A minibinder against a DUF2203 domain-containing protein

The target was a DUF2203 domain-containing protein from a Chloroflexota bacterium.

Target sequence: MKTFSLDEANALLPQIEELLDELSSARDQLGNMGAKLESLIQRANGNGGNKAGSEYAMVLQSFNAHLSFFQDIGCELKDLDQGLVDFPAYRDGKLIYLCWKRGEDQVRYWHDLDSGYGGRRPL

Starting binder sequence: MSKEEKKLLKYGKKLLKIIRKELKKEGLEKKKIVKMLSFGLEDGRALVNVKFEDGTAVSAVVKMPEEYKPENVLIKVDKDGNVSVRRLR

A model of the two together, with the target as the first chain:
């Protein structure tokens, strides 16, 4: 398991914000395409290709690529809507999470592996 | 185990079965799943990211059976095959 210093986690925040934007956009697009695909399939019933199917594959590939990159960084996405991200770290020899939420200018909190956002404490 | 926890576990186990079936169609059935992220979409669908033990990942959109409302959850599978599920938000 990769662990982070406070400085390492803070250095990643701009990149993480960008990844959160891409993930949210892809999820929203995929959510909307269900109705769009049904409409396009009906219209293409006698003719033509399924353009919405190709867009679907591209957006899903984008989602997978961005989420894989996020996970390869080694942090954990805990809430995509609120932008809640945890960084594994050591604190006094114990494995904990550094905790950051979008809107916070830097990482300022931590919590035990089992306590989550609601139990987070200032660093 | 609470009523909420039982519901999430049932969802996670069903989703895992569906994903393993899809992986078999793609020739990926021998890859060991270590975790999945599930995001509920409209029309009974779930957007799922599947992480394998070898570090690779895939994403899929799947239609859940009507009795399952798609959930925003983290699903983990340990080395013994035990499944745990918790709400993502």
């Amino acid at each position: 398991m990769k662990t982070f210093s406070l400085d390492e986690a803070n250095a990643l925040l701009p990149q993480i914000e960008e990844l959160l934007d891409e993930l949210s956009s892809a999820r929203d697009q995929l959510g909307n395409m269900g109705a769009k695909l049904e409409s396009l399939i009906q219209r293409a019933n006698g003719n033509g290709g399924n353009k919405a199917g190709s867009e679907y594959a591209m957006v899903l590939q984008s989602f997978n690529a961005h989420l894989s990159f996020f996970q390869d960084i080694g942090c954990e996405l805990k809430d995509l809507d609120q932008g809640l991200v945890d960084f594994p770290a050591y604190r006094d020899g114990k494995l904990i999470y550094l905790c950051w939420k979008r809107g916070e200018d830097q990482v300022r909190y931590w919590h035990d592996l089992d306590s989550g956002y609601g139990g987070r404490r200032p660093l | 185990m609470s009523k909420e926890e039982k519901k999430l576990l049932k969802y996670g186990k069903k989703l895992l079965k569906i994903i393993r079936k899809e992986l078999k169609k793609e020739g990926l059935e021998k890859k060991k799943i270590v975790k999945m992220l599930s995001f509920g979409l409209e029309d009974g669908r779930a957007l799922v990211n599947v992480k394998f033990e070898d570090g690779t990942a895939v994403s899929a959109v799947v239609k859940m059976p009507e009795e399952y409302k798609p959930e925003n959850v983290l699903i983990k599978v340990d080395k013994d095959g035990n499944v745990s599920v918790r709400r993502l938000r």

All structures were predicted, and every effect on binding was computed from those models rather than measured.

Carrying p.Glu42Trp and p.Arg89Thr, the binder was predicted to bind far worse than the starting design, which remained the reference. Both positions lay in binder loops, Glu42 grazing target Gly31 and Arg89 grazing target Asp79 and Asp81. The variant could not be placed reliably on the target. Removing a positive charge beside acidic residues may have hurt, but such faint contacts did not explain so large a loss.

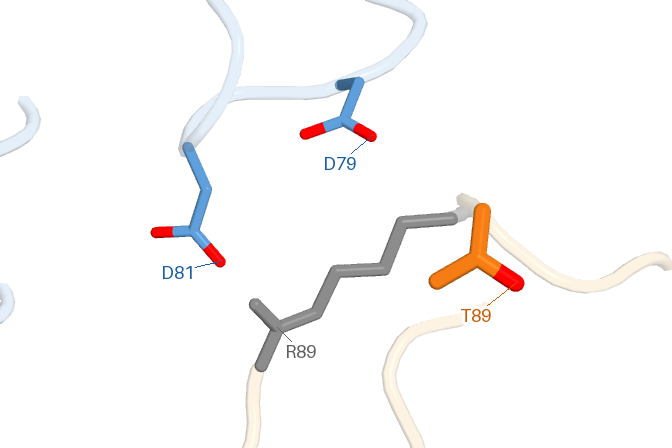
Edit p.Arg89Thr, laid onto the earlier pose near target Asp79 and Asp81, with the old side chain gray, the new one orange and target residues blue. Only one of the repeated predictions is pictured each time, with dashes for its possible hydrogen bonds; the description keeps to bonds found in a majority of the models.

The second round combined p.Leu37Lys, p.Phe39Met and p.Ser59Asn, and predicted target engagement was greatly reduced. On the binder's first strand, Leu37 had rested on target Leu67, and Phe39 on target Arg27, Phe63 and Leu80. Ser59, on its third strand, had hydrogen-bonded to target Asn64. No dependable complex emerged, and any of the changes, a new charge, a lost ring or a larger polar group, could have been responsible.

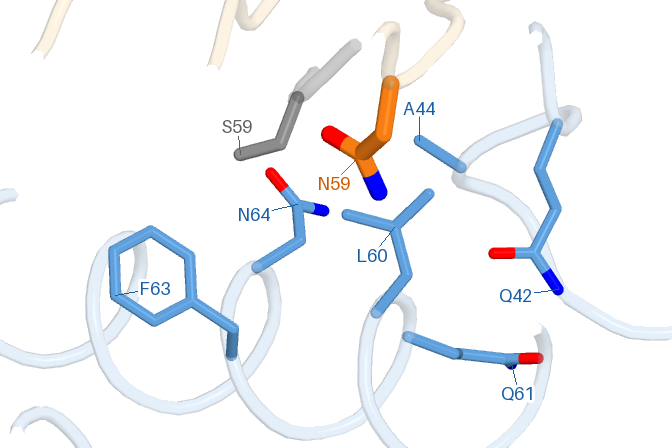
Edit p.Ser59Asn, with target residues including Leu60, Phe63 and Asn64.

According to the prediction, p.Leu47Met, p.Lys51Val and p.Ala57Phe made the binder much worse at holding the target. Binder Leu47, on the second strand, had nestled against target Arg27, Leu30 and Phe63, while Lys51 only brushed target Gln71. The backbone of binder Ala57 had bonded to target Asn64, an approach that a bulky ring might obstruct. The variant's position was too uncertain to test that inference.

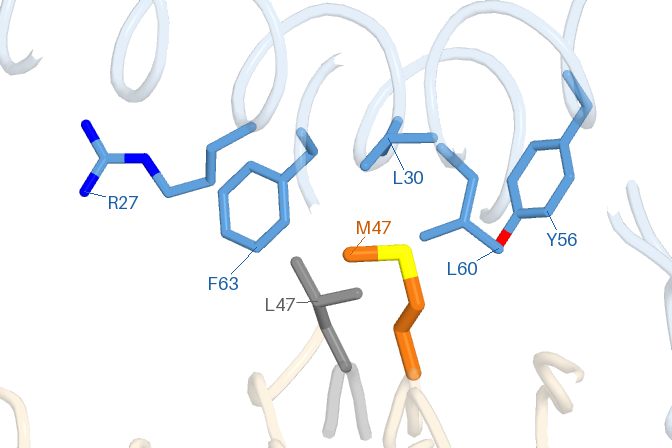
Edit p.Leu47Met, with target residues including Arg27, Leu30 and Phe63.

With p.Leu37Met and p.Asn72Asp, the binder was predicted to bind better, and this design became the reference. Binder Met37 lay on target Leu67 as leucine had, and its flexible, nonpolar chain may have fitted that helix surface more closely. In a binder loop, Asn72 had made no lasting contact, whereas Asp72 came near the like charge of target Asp81. The contacts did not clearly account for the gain.

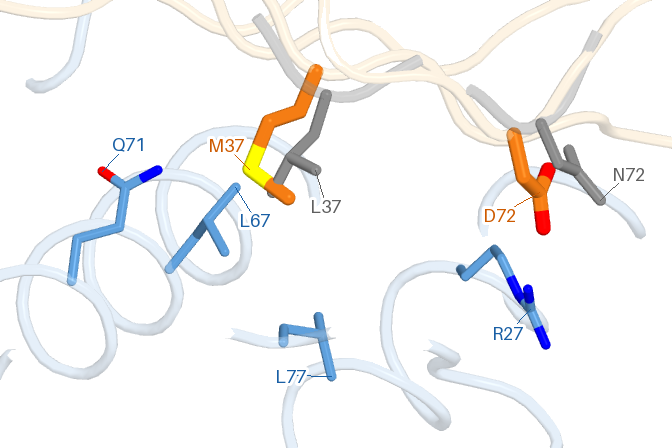
Edits p.Leu37Met and p.Asn72Asp, with target Arg27, Leu67, Gln71 and Leu77.

The modelled effect of p.Glu42Pro and p.Glu53Asp was to leave engagement comparable to the reference, and neither was kept. Neither of these binder loop glutamates had held a steady contact. Pro42 just reached target Gly31, Asp53 stayed free, and binder Arg45 gained a hydrogen bond to the backbone of target Gly34. Both positions appeared peripheral, although position 42 need not tolerate something as large as tryptophan.

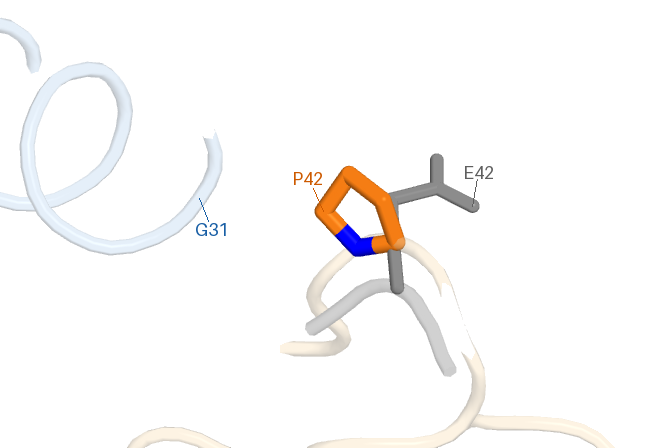
Edit p.Glu42Pro beside target Gly31.

In the next prediction, p.Arg45Leu, p.Val73Lys and p.Lys76Leu made the binder no better or worse at holding the target, so the reference stood. Binder Arg45, on the second strand, had hydrogen-bonded to the backbone of target Leu30 and Gly31 and leaned on Gly34. Leucine kept only the packing, which suggested that those bonds were dispensable here. Binder positions 73 and 76, on the fourth strand, had no steady partner before or after.

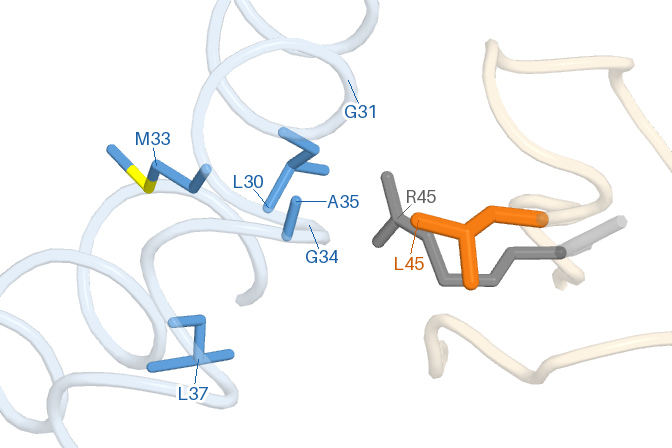
Edit p.Arg45Leu, with target residues including Leu30, Gly31 and Gly34.

Carrying p.Glu26Leu and p.Ala57Ser, the binder was expected to bind like the reference, which was retained. Position 26, in the binder's helix, touched target Ile41 with either side chain. Binder Ser57 offered a hydroxyl to target Asn64 in place of the backbone bond made by alanine. Trading one hydrogen bond for another plausibly left little net change.

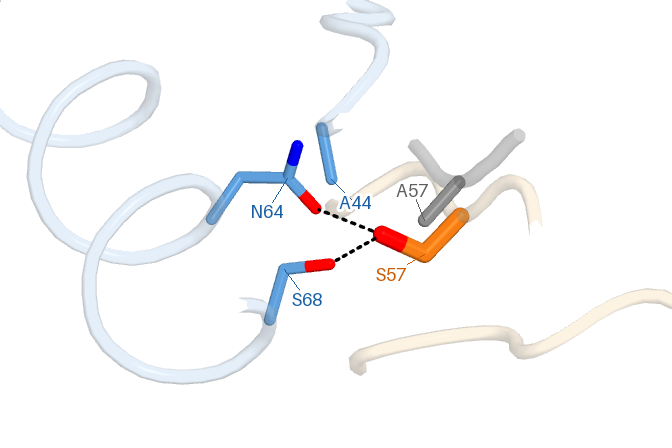
Edit p.Ala57Ser, with target Ala44, Asn64 and Ser68.

After p.Leu28Phe, p.Leu47Phe and p.Asn49Thr, computed engagement fell far below the reference. Binder Leu28, in a loop, had lain against target Arg43, and Leu47 against target Arg27, Leu30 and Phe63. Binder Asn49, on the second strand, had bonded to target Asn64 while resting on Leu67. The model settled on no reliable arrangement. A ring may have crowded the leucine's site, or the shorter threonine may have failed to reach its partner.

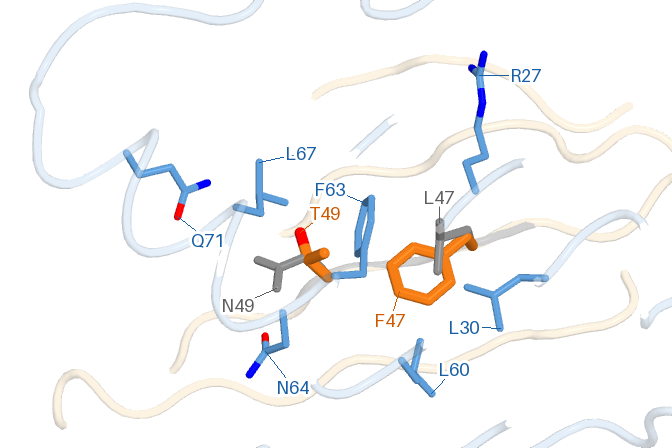
Edits p.Leu47Phe and p.Asn49Thr, laid onto the earlier pose, with target residues including Leu30, Phe63, Asn64 and Leu67.

According to the prediction, p.Glu26Leu, p.Ala57Ser, p.Ala60Ile and p.Leu88Met made the binder better at holding the target, and all were carried into a new reference. Binder Ser57 now kept the backbone bond to target Asn64 and added side-chain bonds to Asn64 and Ser68. Near the binder's C-terminus, Met88 packed on target Lys78, which leucine had only skimmed. Binder positions 26 and 60 both left target Ile41, with Ile60 just touching target Leu60.

Elsewhere, binder Phe39 gained target Leu67 and binder Arg89 formed a salt bridge with target Asp79, while binder Arg45 lost its bond to target Gly31 and binder Val61 eased off target Tyr56. Since p.Glu26Leu and p.Ala57Ser had been neutral as a pair, the gain seemed to need p.Ala60Ile, p.Leu88Met or both.

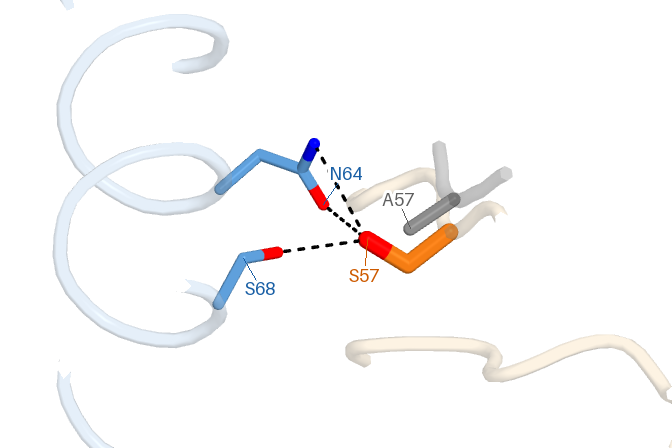
Edit p.Ala57Ser, with target Asn64 and Ser68.

Bearing p.Met37Lys, p.Asp43Glu and p.Arg86Thr, the binder was predicted to bind worse than the reference. Binder Lys37 gave up the packing on target Leu67 and only brushed Gln71. The loop residue at binder position 43 remained marginal, and Thr86, on the fifth strand, removed a positive charge from beside target Lys78. That relief ought to have helped, so the lost nonpolar contact was the likelier cause.

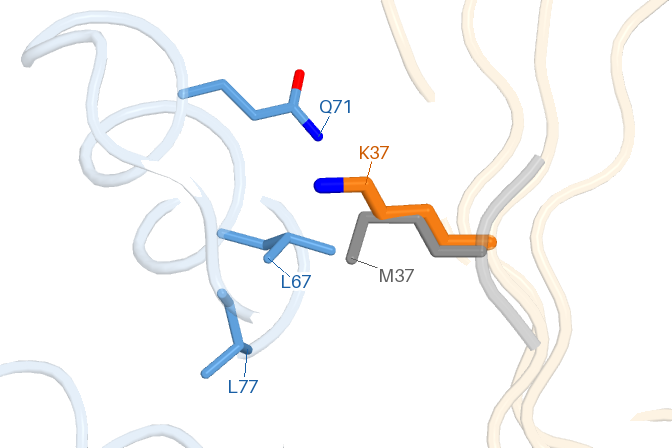
Edit p.Met37Lys, with target Leu67, Gln71 and Leu77.

The pair p.Lys35Tyr and p.Phe39Glu sharply reduced predicted engagement. Binder Lys35, on the first strand, had scarcely met target Gln71, but Phe39 had sat among target Phe63, Leu67, Leu77 and Leu80. No trustworthy placement was found. Burying a carboxylate among such hydrophobic groups costs it its water without supplying a partner, making the glutamate the more probable culprit.

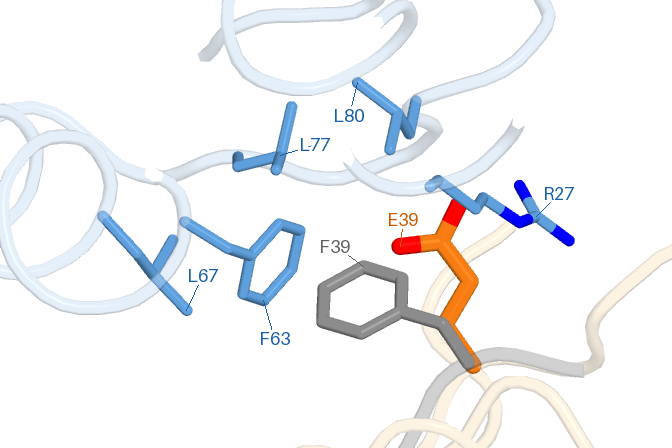
Edit p.Phe39Glu, laid onto the earlier pose, with target Arg27, Phe63, Leu67, Leu77 and Leu80.

In the model, p.Asn49Thr and p.Lys51Ile left the binder much worse at holding the target, with no well-defined complex. Binder Asn49 had linked a hydrogen bond to target Asn64 with packing on Leu67, whereas Lys51 merely bordered target Gln71 and Asp72. Threonine at 49 had again accompanied a large loss, suggesting that the amide's reach mattered, although replacing Lys51 with a branched nonpolar residue had also done so before.

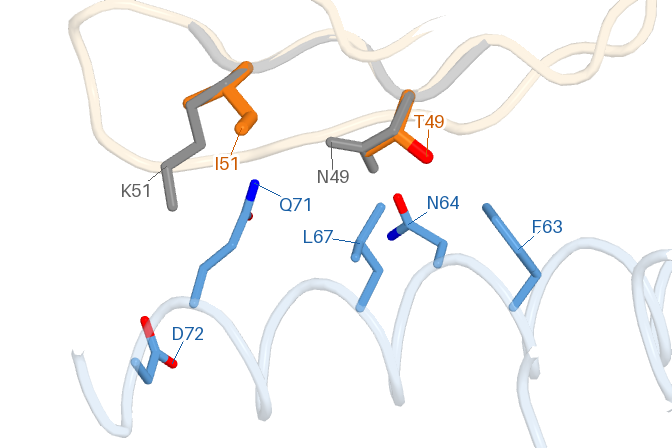
Edits p.Asn49Thr and p.Lys51Ile, laid onto the earlier pose, with target residues including Asn64, Leu67, Gln71 and Asp72.

Carrying p.Ser59Gly and p.Val61Leu, the binder was predicted to bind far worse than the reference. Binder Gly59 retained the backbone bond to target Asn64 but lost the hydroxyl bond and packing, and binder residues 57 and 58 lost their backbone bonds to the same asparagine. New packing of binder Leu61 on target Tyr56, and of binder Met37 on target Gln71, did not compensate. Flexible glycine may have loosened the third strand, or the larger leucine may have displaced it.

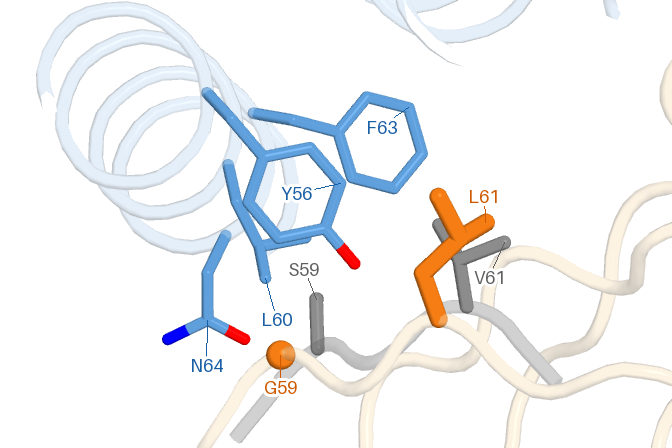
Edits p.Ser59Gly and p.Val61Leu, with target Tyr56, Leu60, Phe63 and Asn64.

With p.Phe39Met, p.Gly40Arg and p.Ser59Asp, computed engagement was severely reduced, and the binder's placement was uncertain. The edits removed the binder's ring from the hydrophobic patch around target Phe63 and put a carboxylate where serine had fitted against target Asn64. They also added a positive charge at binder position 40, which had bordered target Arg27. Each was a plausible liability, and none was isolated.

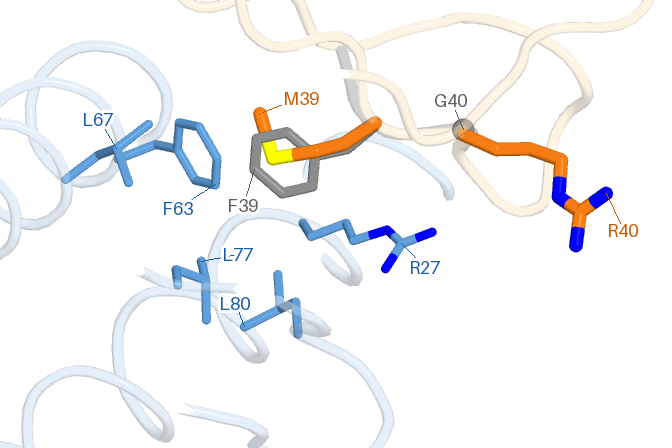
Edits p.Phe39Met and p.Gly40Arg, laid onto the earlier pose, with target Arg27, Phe63, Leu67, Leu77 and Leu80.

According to the prediction, p.Lys7Arg, p.Lys14Ala and p.Gly40Val made the binder better at holding the target, and this variant became the reference. Binder positions 7 and 14, in the helix, had no steady target contact, and Val40 grazed target Arg27 just as glycine had. The contacts offered no explanation. Valine suits strands and alanine suits helices, so a steadier binder fold was one possibility.

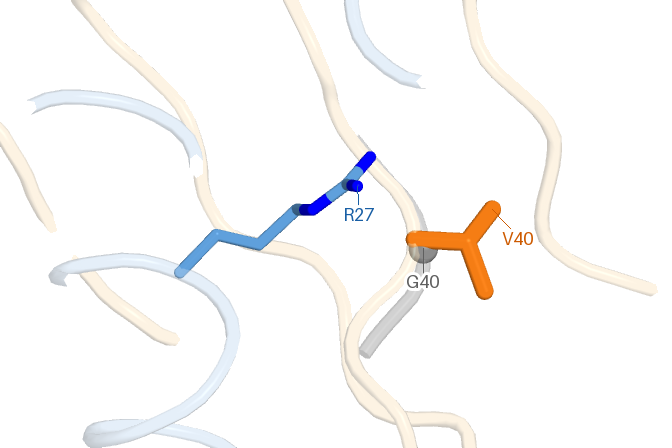
Edit p.Gly40Val beside target Arg27.

Carrying the reversions p.Ala14Lys, p.Met37Leu, p.Val40Gly and p.Met88Leu, the binder was expected to bind far worse than the reference. Binder Leu37 still rested on target Leu67, but binder Phe39 lost that contact, and Leu88 drew back from target Lys78. Contacts at binder positions 14 and 40 were unchanged. The restored residues were evidently less favorable as a set, though their separate shares were unknown.

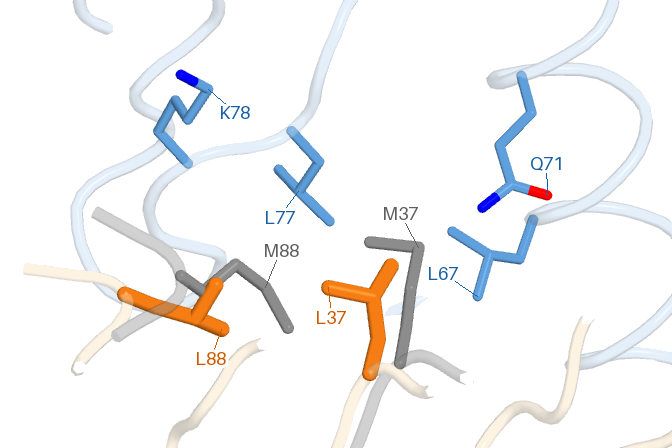
Edits p.Met37Leu and p.Met88Leu, with target Leu67, Gln71, Leu77 and Lys78.

The combined effect of p.Phe39Leu, p.Ser57Ala and p.Val58Phe was lower predicted engagement. Binder Leu39 reached target Phe63 but no longer Leu67, Leu77 or Leu80, suggesting that a nonpolar side chain also needed breadth here. Binder residues 57 and 58 lost their hydrogen bonds to target Asn64, and the bridge from binder Arg89 to target Asp79 disappeared. New links from binder Val40 and Asp72 to target Arg27 did not offset these losses.

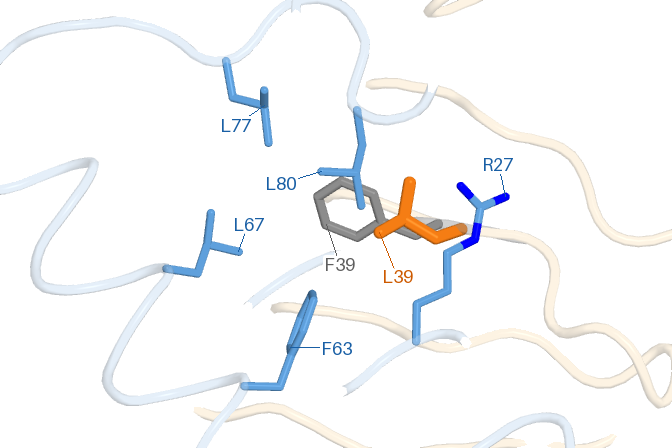
Edit p.Phe39Leu, with target Arg27, Phe63, Leu67, Leu77 and Leu80.

As modelled, p.Met37Thr, p.Phe39Ile, p.Arg45Asn and p.Ser59Thr made the binder much worse at holding the target. Binder Thr37 still met target Leu67, but Ile39 packed only on target Arg27 and Phe63, and Asn45 lost the arginine's bonds to target Leu30 and Tyr56. Binder Thr59 kept its bonds to target Asn64 and added packing on Leu60 and Phe63, yet the backbone bonds from binder residues 57 and 58 vanished, perhaps because the extra methyl shifted the strand. Binder Lys51 gained a salt bridge to target Asp72, while binder Arg89 lost its own to target Asp79.

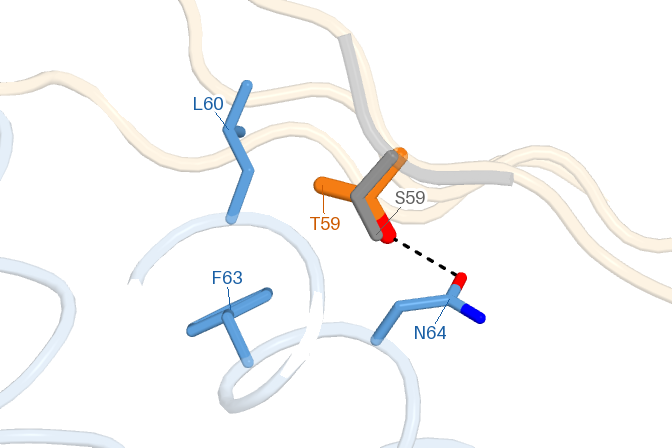
Edit p.Ser59Thr, with target Leu60, Phe63 and Asn64.

Carrying p.Ser57Thr and p.Val58Ala, the binder was predicted to bind worse than the reference. Binder Thr57 kept a side-chain bond to target Asn64, but both edited residues lost their backbone bonds to it. Binder Arg45 also let go of target Tyr56, and binder Arg89 of target Asp79. Added branching at 57 or alanine's weaker strand preference at 58 may have disturbed the backbone's alignment.

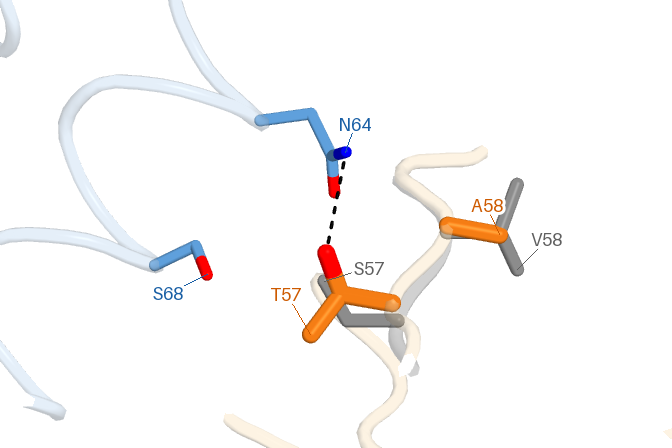
Edits p.Ser57Thr and p.Val58Ala, with target Asn64 and Ser68.

The best design was the reference established in round fifteen, with a confidently modelled interface and far better predicted binding than the start. It carried p.Lys7Arg, p.Lys14Ala, p.Glu26Leu, p.Leu37Met, p.Gly40Val, p.Ala57Ser, p.Ala60Ile, p.Asn72Asp and p.Leu88Met.

Final binder sequence: MSKEEKRLLKYGKALLKIIRKELKKLGLEKKKIVKMMSFVLEDGRALVNVKFEDGTSVSIVVKMPEEYKPEDVLIKVDKDGNVSVRRMR

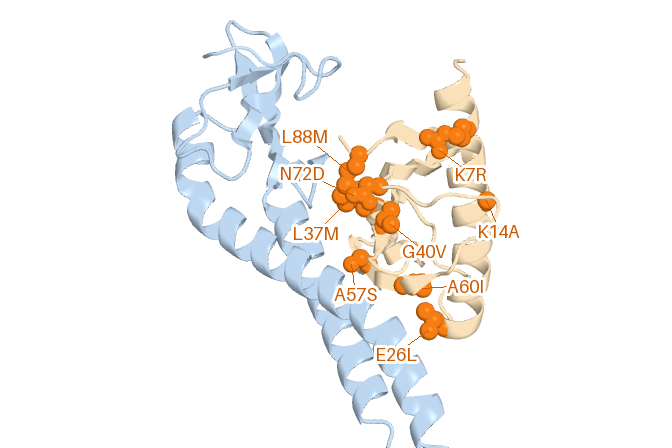
The final complex, with the target pale blue, the binder pale orange and side chains that differ from the start as orange spheres.

Because edits always came in groups, the preferences at single positions remained inferences. The predictions favored a binder sheet that covered the target's hydrophobic patch, with a broad aromatic Phe39 against target Phe63, Leu67, Leu77 and Leu80, a flexible nonpolar Met37 on target Leu67, and Leu41 and Leu47 against target Arg27 and Leu30. They also favored precise hydrogen bonding around target Asn64, supplied by the binder's Asn49 amide, the small hydroxyl side chains of Ser57 and Ser59, and the backbone of residues 57 to 59. At the edge, the preferred binder set Met88 on target Lys78 and a positive Arg89 beside target Asp79.

The predictions disfavored designs with charges at binder positions 37, 39 or 40, without the ring at 39, or with replacements for Leu47, Asn49 or Ser59. Bulk or branching at 57 and changes to Val58 also accompanied losses. Extra peripheral contacts did not rescue predicted binding once the hydrophobic patch was uncovered or the strand's backbone bonds to target Asn64 were lost.